# Substitutions in a minibinder against a bacterial RelE-like nuclease domain

How can a small helical protein cover a surface that mixes nonpolar side chains with histidines and charged groups? The site studied here, on a bacterial Phage-Barnase-EndoU-ColicinE5/D-RelE like nuclease 2 domain-containing protein, spread all three across strands, helices and loops. Burying nonpolar surface generally favors binding, whereas burying a polar group costs energy unless a partner replaces the water it loses.

Target sequence: MNDEPLIFIDHNGRKIRLTSERQNHILEHPEMLEQLNKIRETISSPEIVIATDADKTVHVYHRYYNTTPVTSKFLLVVVKMLDDDAFILTAFFSNRSKKGSILWQA

Starting binder, 72 residues: SKKLRRKLEETKALVKASGNPDIIFAMSMVAALYEYMFGDDPDEDDEDAISFLFGLLDEAVEKVRVYNQQQQ

The binder faced the site with its second and third helices and the loop between them. All structures and binding effects described here were predicted by computation, and none was measured. Each design made one substitution in the reference, meaning the best design up to that point.

## F25D

Binder Phe25, in helix 2, rested against target Lys80. Replacing it with aspartate rendered the binder stickier toward the target in the prediction, and this design became the reference.

Asp25 made no lasting target contact, while binder Phe52 shifted from target Met32 to His25. A negative charge near the lysine may have suited the site better than a phenyl ring, but no salt bridge appeared to confirm this.

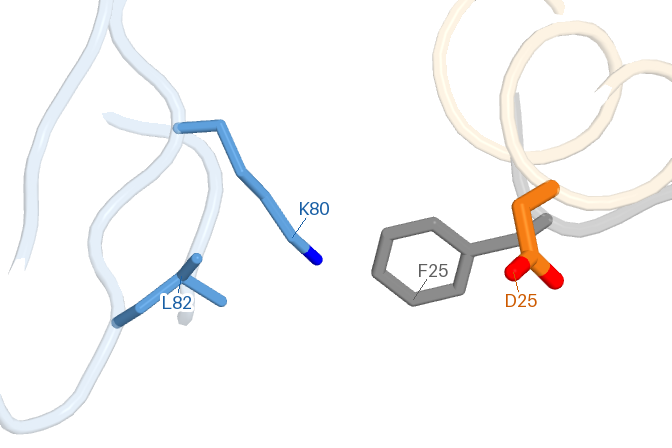
F25D beside target Lys80 and Leu82, with the old side chain gray, the new one orange and target residues blue. Each close-up shows one of several predicted models, with close polar atoms joined by dashes; the text goes by what most predictions agree on, which may be fewer bonds.

## D48G

Binder Asp48, early in helix 3, lay close to another acid, target Glu31. Introducing D48G was expected to make binding tighter, and the substitution was carried forward.

Gly48 only grazed target Phe92 and Phe93, and binder Phe52 regained target Met32. Since glycine has no side chain to contribute, relief of charge repulsion was the likeliest benefit.

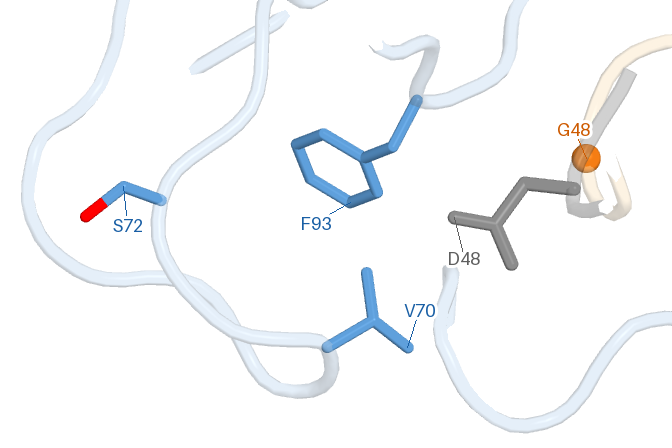
D48G with target Val70, Ser72 and Phe93.

## L56Y

Binder Leu56, in helix 3, sat against target His25 and Thr90. After L56Y, the modelled binder held the target far more loosely than the reference did, so leucine stayed.

Tyr56 kept target Thr90 and hydrogen-bonded to Arg22 and the Leu89 backbone, but left His25. The new bonds apparently could not compensate for replacing a compact nonpolar side chain with a longer, partly polar one.

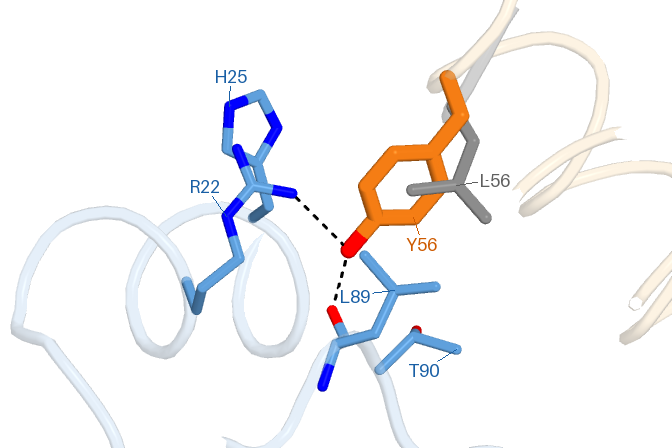
L56Y among target Arg22, His25, Leu89 and Thr90.

## Y36S

Binder Tyr36, in helix 2, nestled among target Ile50, Thr52, Val60, His62, Lys98 and Lys99, hydrogen-bonding to His62 and the Lys98 backbone. Y36S was predicted to leave the binder much less sticky and was dropped.

Ser36 reached only target Thr52 and the Lys99 backbone, and binder Met29, Met37 and Glu59 also lost contacts. Serine retained a hydroxyl but probably lacked the bulk and reach to fill this pocket.

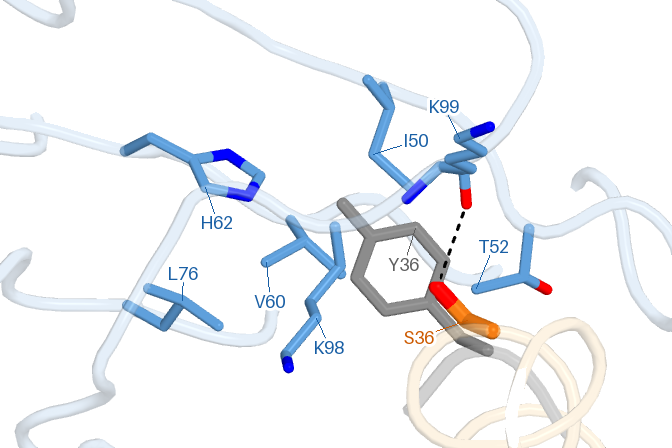
Y36S among target Ile50, Thr52, Val60, His62, Leu76, Lys98 and Lys99.

## F52L

Binder Phe52, in helix 3, touched target His29, Met32, Ala91 and Phe92. Putting leucine there was computed to make binding much weaker, and the reference stood.

Leu52 met only target Thr90 and Phe92, having withdrawn from the histidine and methionine. That smaller footprint did not by itself explain so large a penalty.

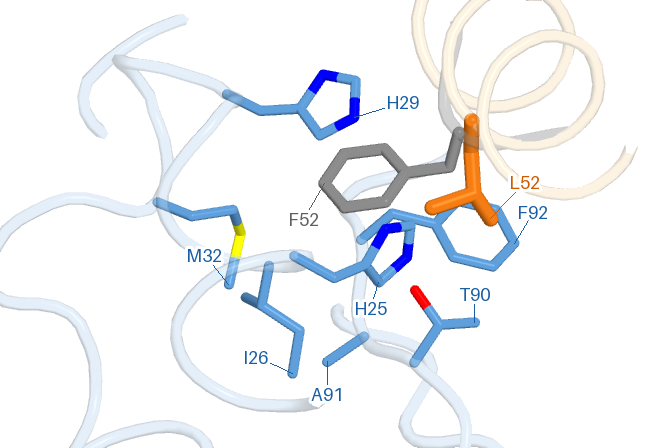
F52L with target His25, His29, Met32, Thr90, Ala91 and Phe92.

## A32S

Binder Ala32, in helix 2, leaned on target Ala54. After A32S, the binder was predicted to hold on about as tightly as the reference, which kept its alanine.

Ser32 lightly brushed target Thr52, Ala54 and Asp55. Beside this target loop, an added hydroxyl seemed neither to find a partner nor to get in the way.

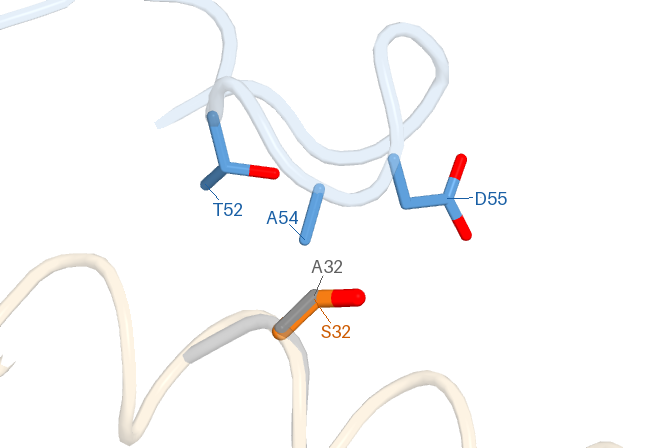
A32S beside target Thr52, Ala54 and Asp55.

## A26F

Binder Ala26, in helix 2, had no persistent contact with the target. A26F made the modelled binder stickier and joined F25D and D48G in the reference.

Phe26 reached target Leu89, which binder Met29 now touched as well. Binder Glu59 settled against target His25, though also near Glu21, and binder Ala32 left target Ala54. The gain probably came from covering a nonpolar strand residue that alanine was too short to reach.

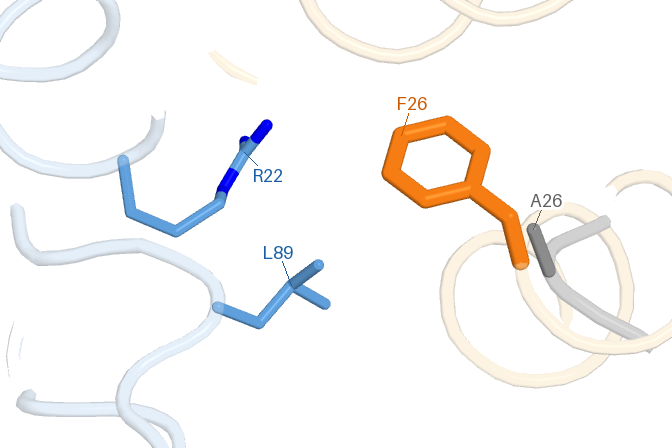
A26F with target Arg22 and Leu89.

## F52I

In the new reference, binder Phe52 contacted target His25, His29, Met32, Ala91 and Phe92. Exchanging it for isoleucine was expected to make little difference to binding, and phenylalanine was retained.

Ile52 kept the target's two histidines and Phe92 and added Thr90, suggesting that an aromatic ring was not essential. Why it fared so differently from its isomer leucine was unclear, and the two were compared with different references.

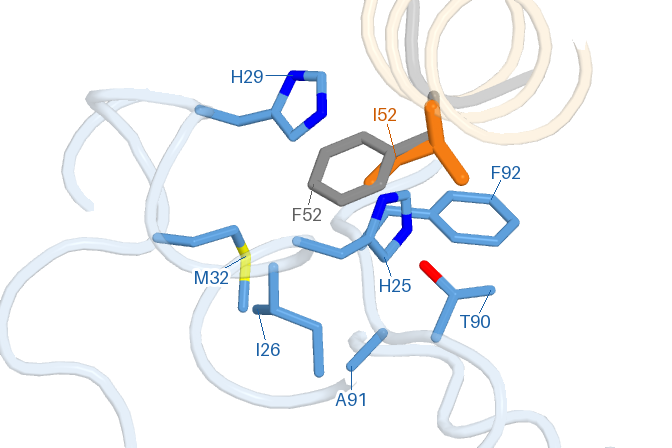
F52I with target His25, His29, Met32, Thr90, Ala91 and Phe92.

## Y36D

Binder Tyr36 still occupied the pocket between target Ile50, Val60, His62 and the loop carrying Lys98 and Lys99. After Y36D, the predicted grip was looser than that of the reference, so tyrosine stayed.

Asp36 touched only target Thr52. Binder Asp40 gained a salt bridge to target Lys99, while binder Glu59 lost target His25. As with serine, a short polar side chain appeared unable to replace the buried ring and its hydrogen bonds, even with lysines nearby.

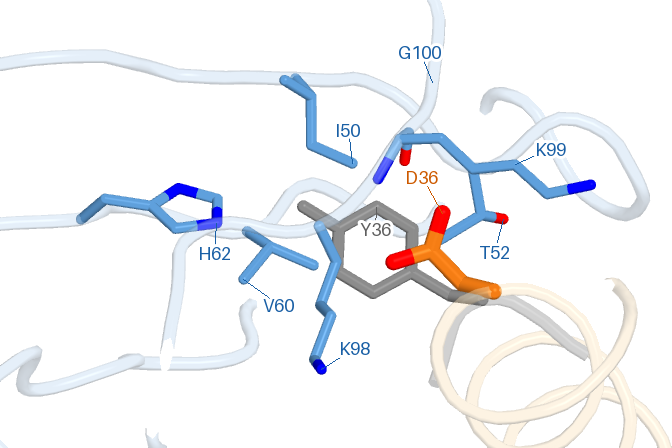
Y36D among target Ile50, Thr52, Val60, His62, Lys98 and Lys99.

## A49L

Binder Ala49, in helix 3, lay against target Phe92. Adding A49L was predicted to weaken binding greatly, and it was not kept.

Leu49 touched the same ring and nothing more. Meanwhile, binder Tyr36, Asp46 and Phe52 lost their close fit against target His62, Ser94 and His25, respectively. Such scattered losses suggested that the larger side chain wedged the surfaces apart.

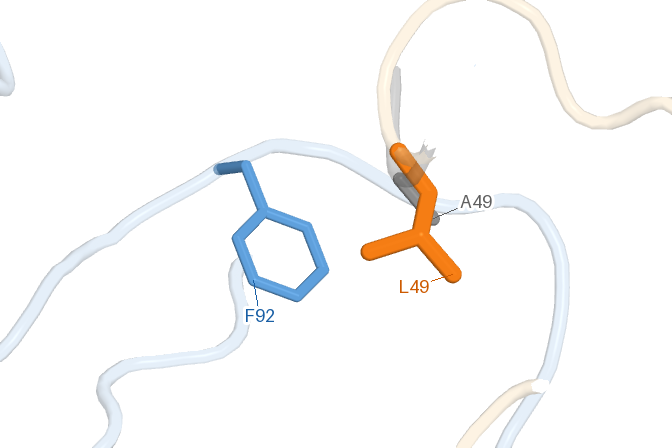
A49L beside target Phe92.

## E59K

Binder Glu59, in helix 3, formed a salt bridge with target Arg22 and a hydrogen bond with His25, but sat near the target's acidic Glu21. E59K rendered the binder less sticky in the prediction, and glutamate remained.

Lys59 paired with target Glu21 but gave up Arg22 and His25. Binder Lys63 lost its own bridge to that glutamate, and binder Met29 left target Leu89. Removing the repulsion seemingly cost more in existing partnerships than it returned.

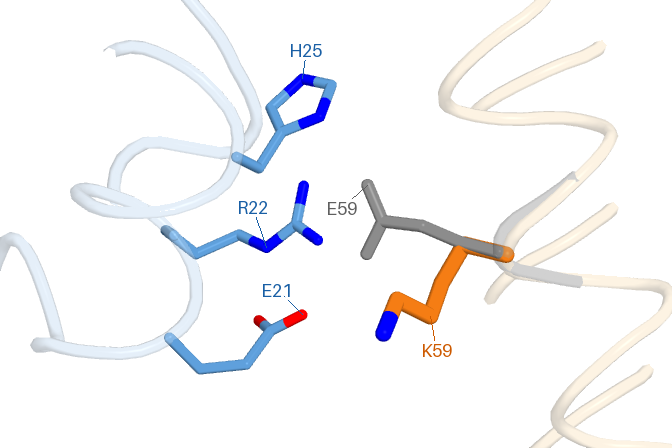
E59K with target Glu21, Arg22 and His25.

## M29H

Binder Met29, in helix 2, stretched across target Lys80, Phe87 and Leu89. With M29H, the computed hold on the target was looser, and the reference was unchanged.

The new histidine touched and hydrogen-bonded to target Lys80 but abandoned Phe87 and Leu89. A polar bond was probably poor compensation for uncovering that nonpolar patch.

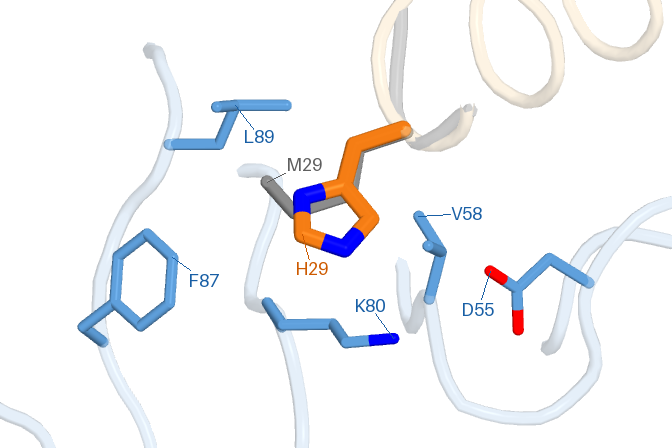
M29H among target Asp55, Val58, Lys80, Phe87 and Leu89.

## M37Y

Binder Met37, late in helix 2, fitted against target Leu76, Phe92 and Lys98. Introducing tyrosine was expected to make binding far weaker, so methionine was kept.

Tyr37 preserved those partners and added a hydrogen bond to target Ser94. However, binder Leu33, Tyr36 and Asp46 no longer sat snugly against target Phe92, His62 and Ser94, respectively. The rigid ring likely made room for itself at its neighbors' expense.

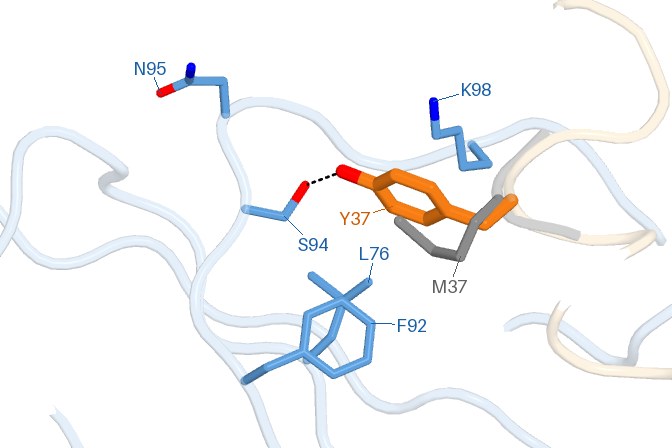
M37Y with target Leu76, Phe92, Ser94, Asn95 and Lys98.

## F52S

The ring of binder Phe52 spanned target His25, His29, Met32, Ala91 and Phe92. F52S left the modelled binder about as sticky as before and was not adopted.

Ser52 touched target Phe92 and hydrogen-bonded to Thr90, while binder Ser51 came to rest against target His29. These adjustments may have offset the missing ring.

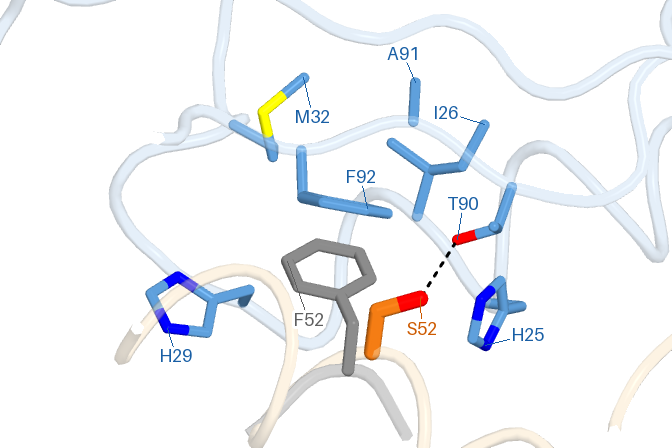
F52S with target His25, His29, Met32, Thr90, Ala91 and Phe92.

## M29Y

Binder Met29, still lying across target Lys80, Phe87 and Leu89, was next replaced with tyrosine. Afterward, the binder was predicted to hold on more loosely than the reference, and methionine stayed.

Tyr29 retained only target Lys80. Histidine had lost the same nonpolar partners, suggesting that a flexible chain followed this surface better than either ring.

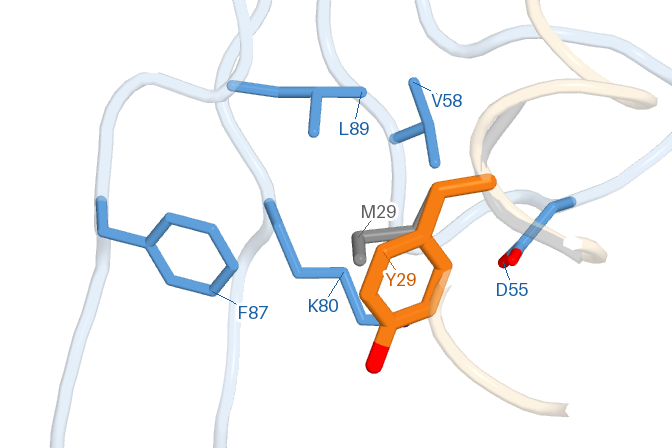
M29Y among target Asp55, Val58, Lys80, Phe87 and Leu89.

## D40N

Binder Asp40, in the connecting loop, made only glancing contact with target Lys99. Adding D40N was computed to leave binding essentially unchanged, and aspartate remained.

Asn40 skimmed the same lysine just as lightly, so the charge at this position probably contributed little.

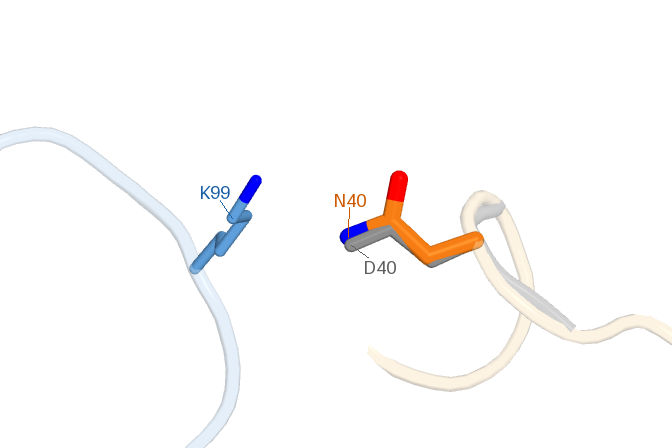
D40N beside target Lys99.

## F52R

Binder Phe52, bordered by target His25, His29, Met32, Ala91 and Phe92, was changed to arginine. The predicted stickiness was about that of the reference, which kept phenylalanine.

Arg52 ran alongside target His25, Ile26, His29, Thr90 and Phe92, hydrogen-bonding to Thr90 and the backbones of His25, Ile26 and Ala91. The binder's loop also gained hydrogen bonds to target Asn95. The cost of stripping water from a charged group may have cancelled these gains.

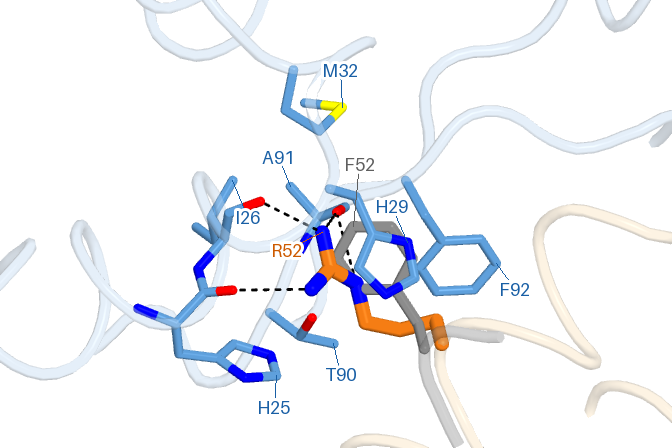
F52R with target His25, Ile26, His29, Thr90, Ala91 and Phe92.

## E44Q

Binder Glu44, in the loop, formed a salt bridge with target Lys98. After E44Q, the modelled binder held on about as tightly as the reference, and the substitution was set aside.

Gln44 hydrogen-bonded to target Arg96 instead. One polar interaction between loops apparently served about as well as another.

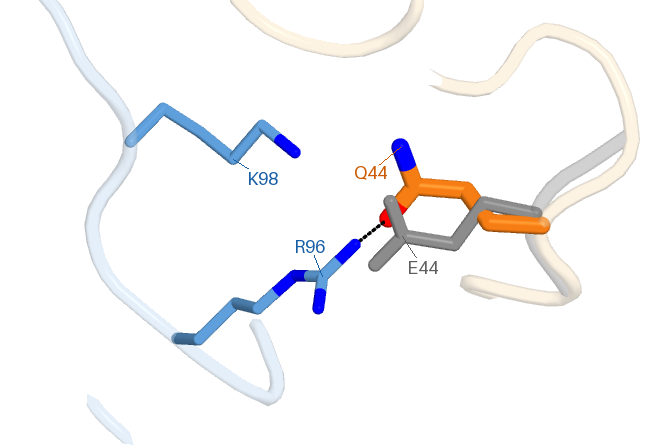
E44Q with target Arg96 and Lys98.

## The final design: F25D, A26F and D48G

The best design carried F25D, A26F and D48G. It was predicted to bind far better than the starting design, and its interface was modelled with confidence.

Final sequence: SKKLRRKLEETKALVKASGNPDIIDFMSMVAALYEYMFGDDPDEDDEGAISFLFGLLDEAVEKVRVYNQQQQ

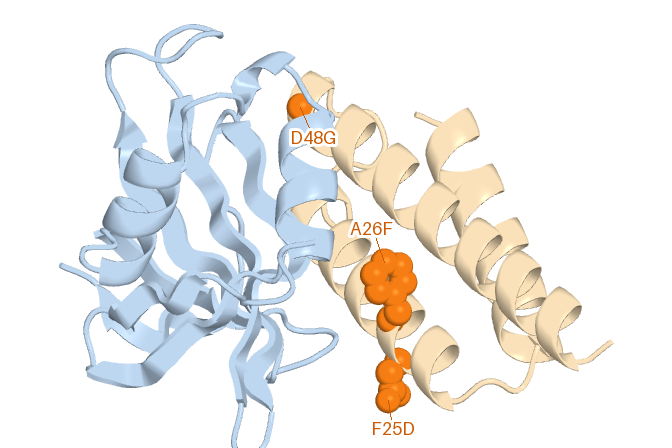
The whole final complex, with the target pale blue, the binder pale orange and side chains that differ from the start as orange spheres.

## What this target wanted from a binder

On binder helix 2, the predictions favored tyrosine at 36, filling the pocket by target His62, and flexible methionines at 29 and 37 over the rings tried there. Phenylalanine at 26 extended nonpolar coverage to target Leu89, while aspartate was preferred to phenylalanine at 25. Binder Leu33 touched target Val78 and Phe92 but was never varied.

On helix 3, they favored glycine over an acid at 48, a small alanine at 49, leucine over tyrosine at 56, and glutamate at 59 facing target Arg22 and His25. Binder position 52 accepted phenylalanine, isoleucine, serine or arginine, with leucine an unexplained exception. Positions 32, 40 and 44 tolerated conservative substitutions.

The predictions argued against shortening binder Tyr36, reversing the charge at 59, or adding bulk at 37 and 49, where the binder already met target Phe92. New hydrogen bonds did not rescue designs that disturbed a close nonpolar fit, and extra bulk paid off only where it reached target surface from a previously unused position.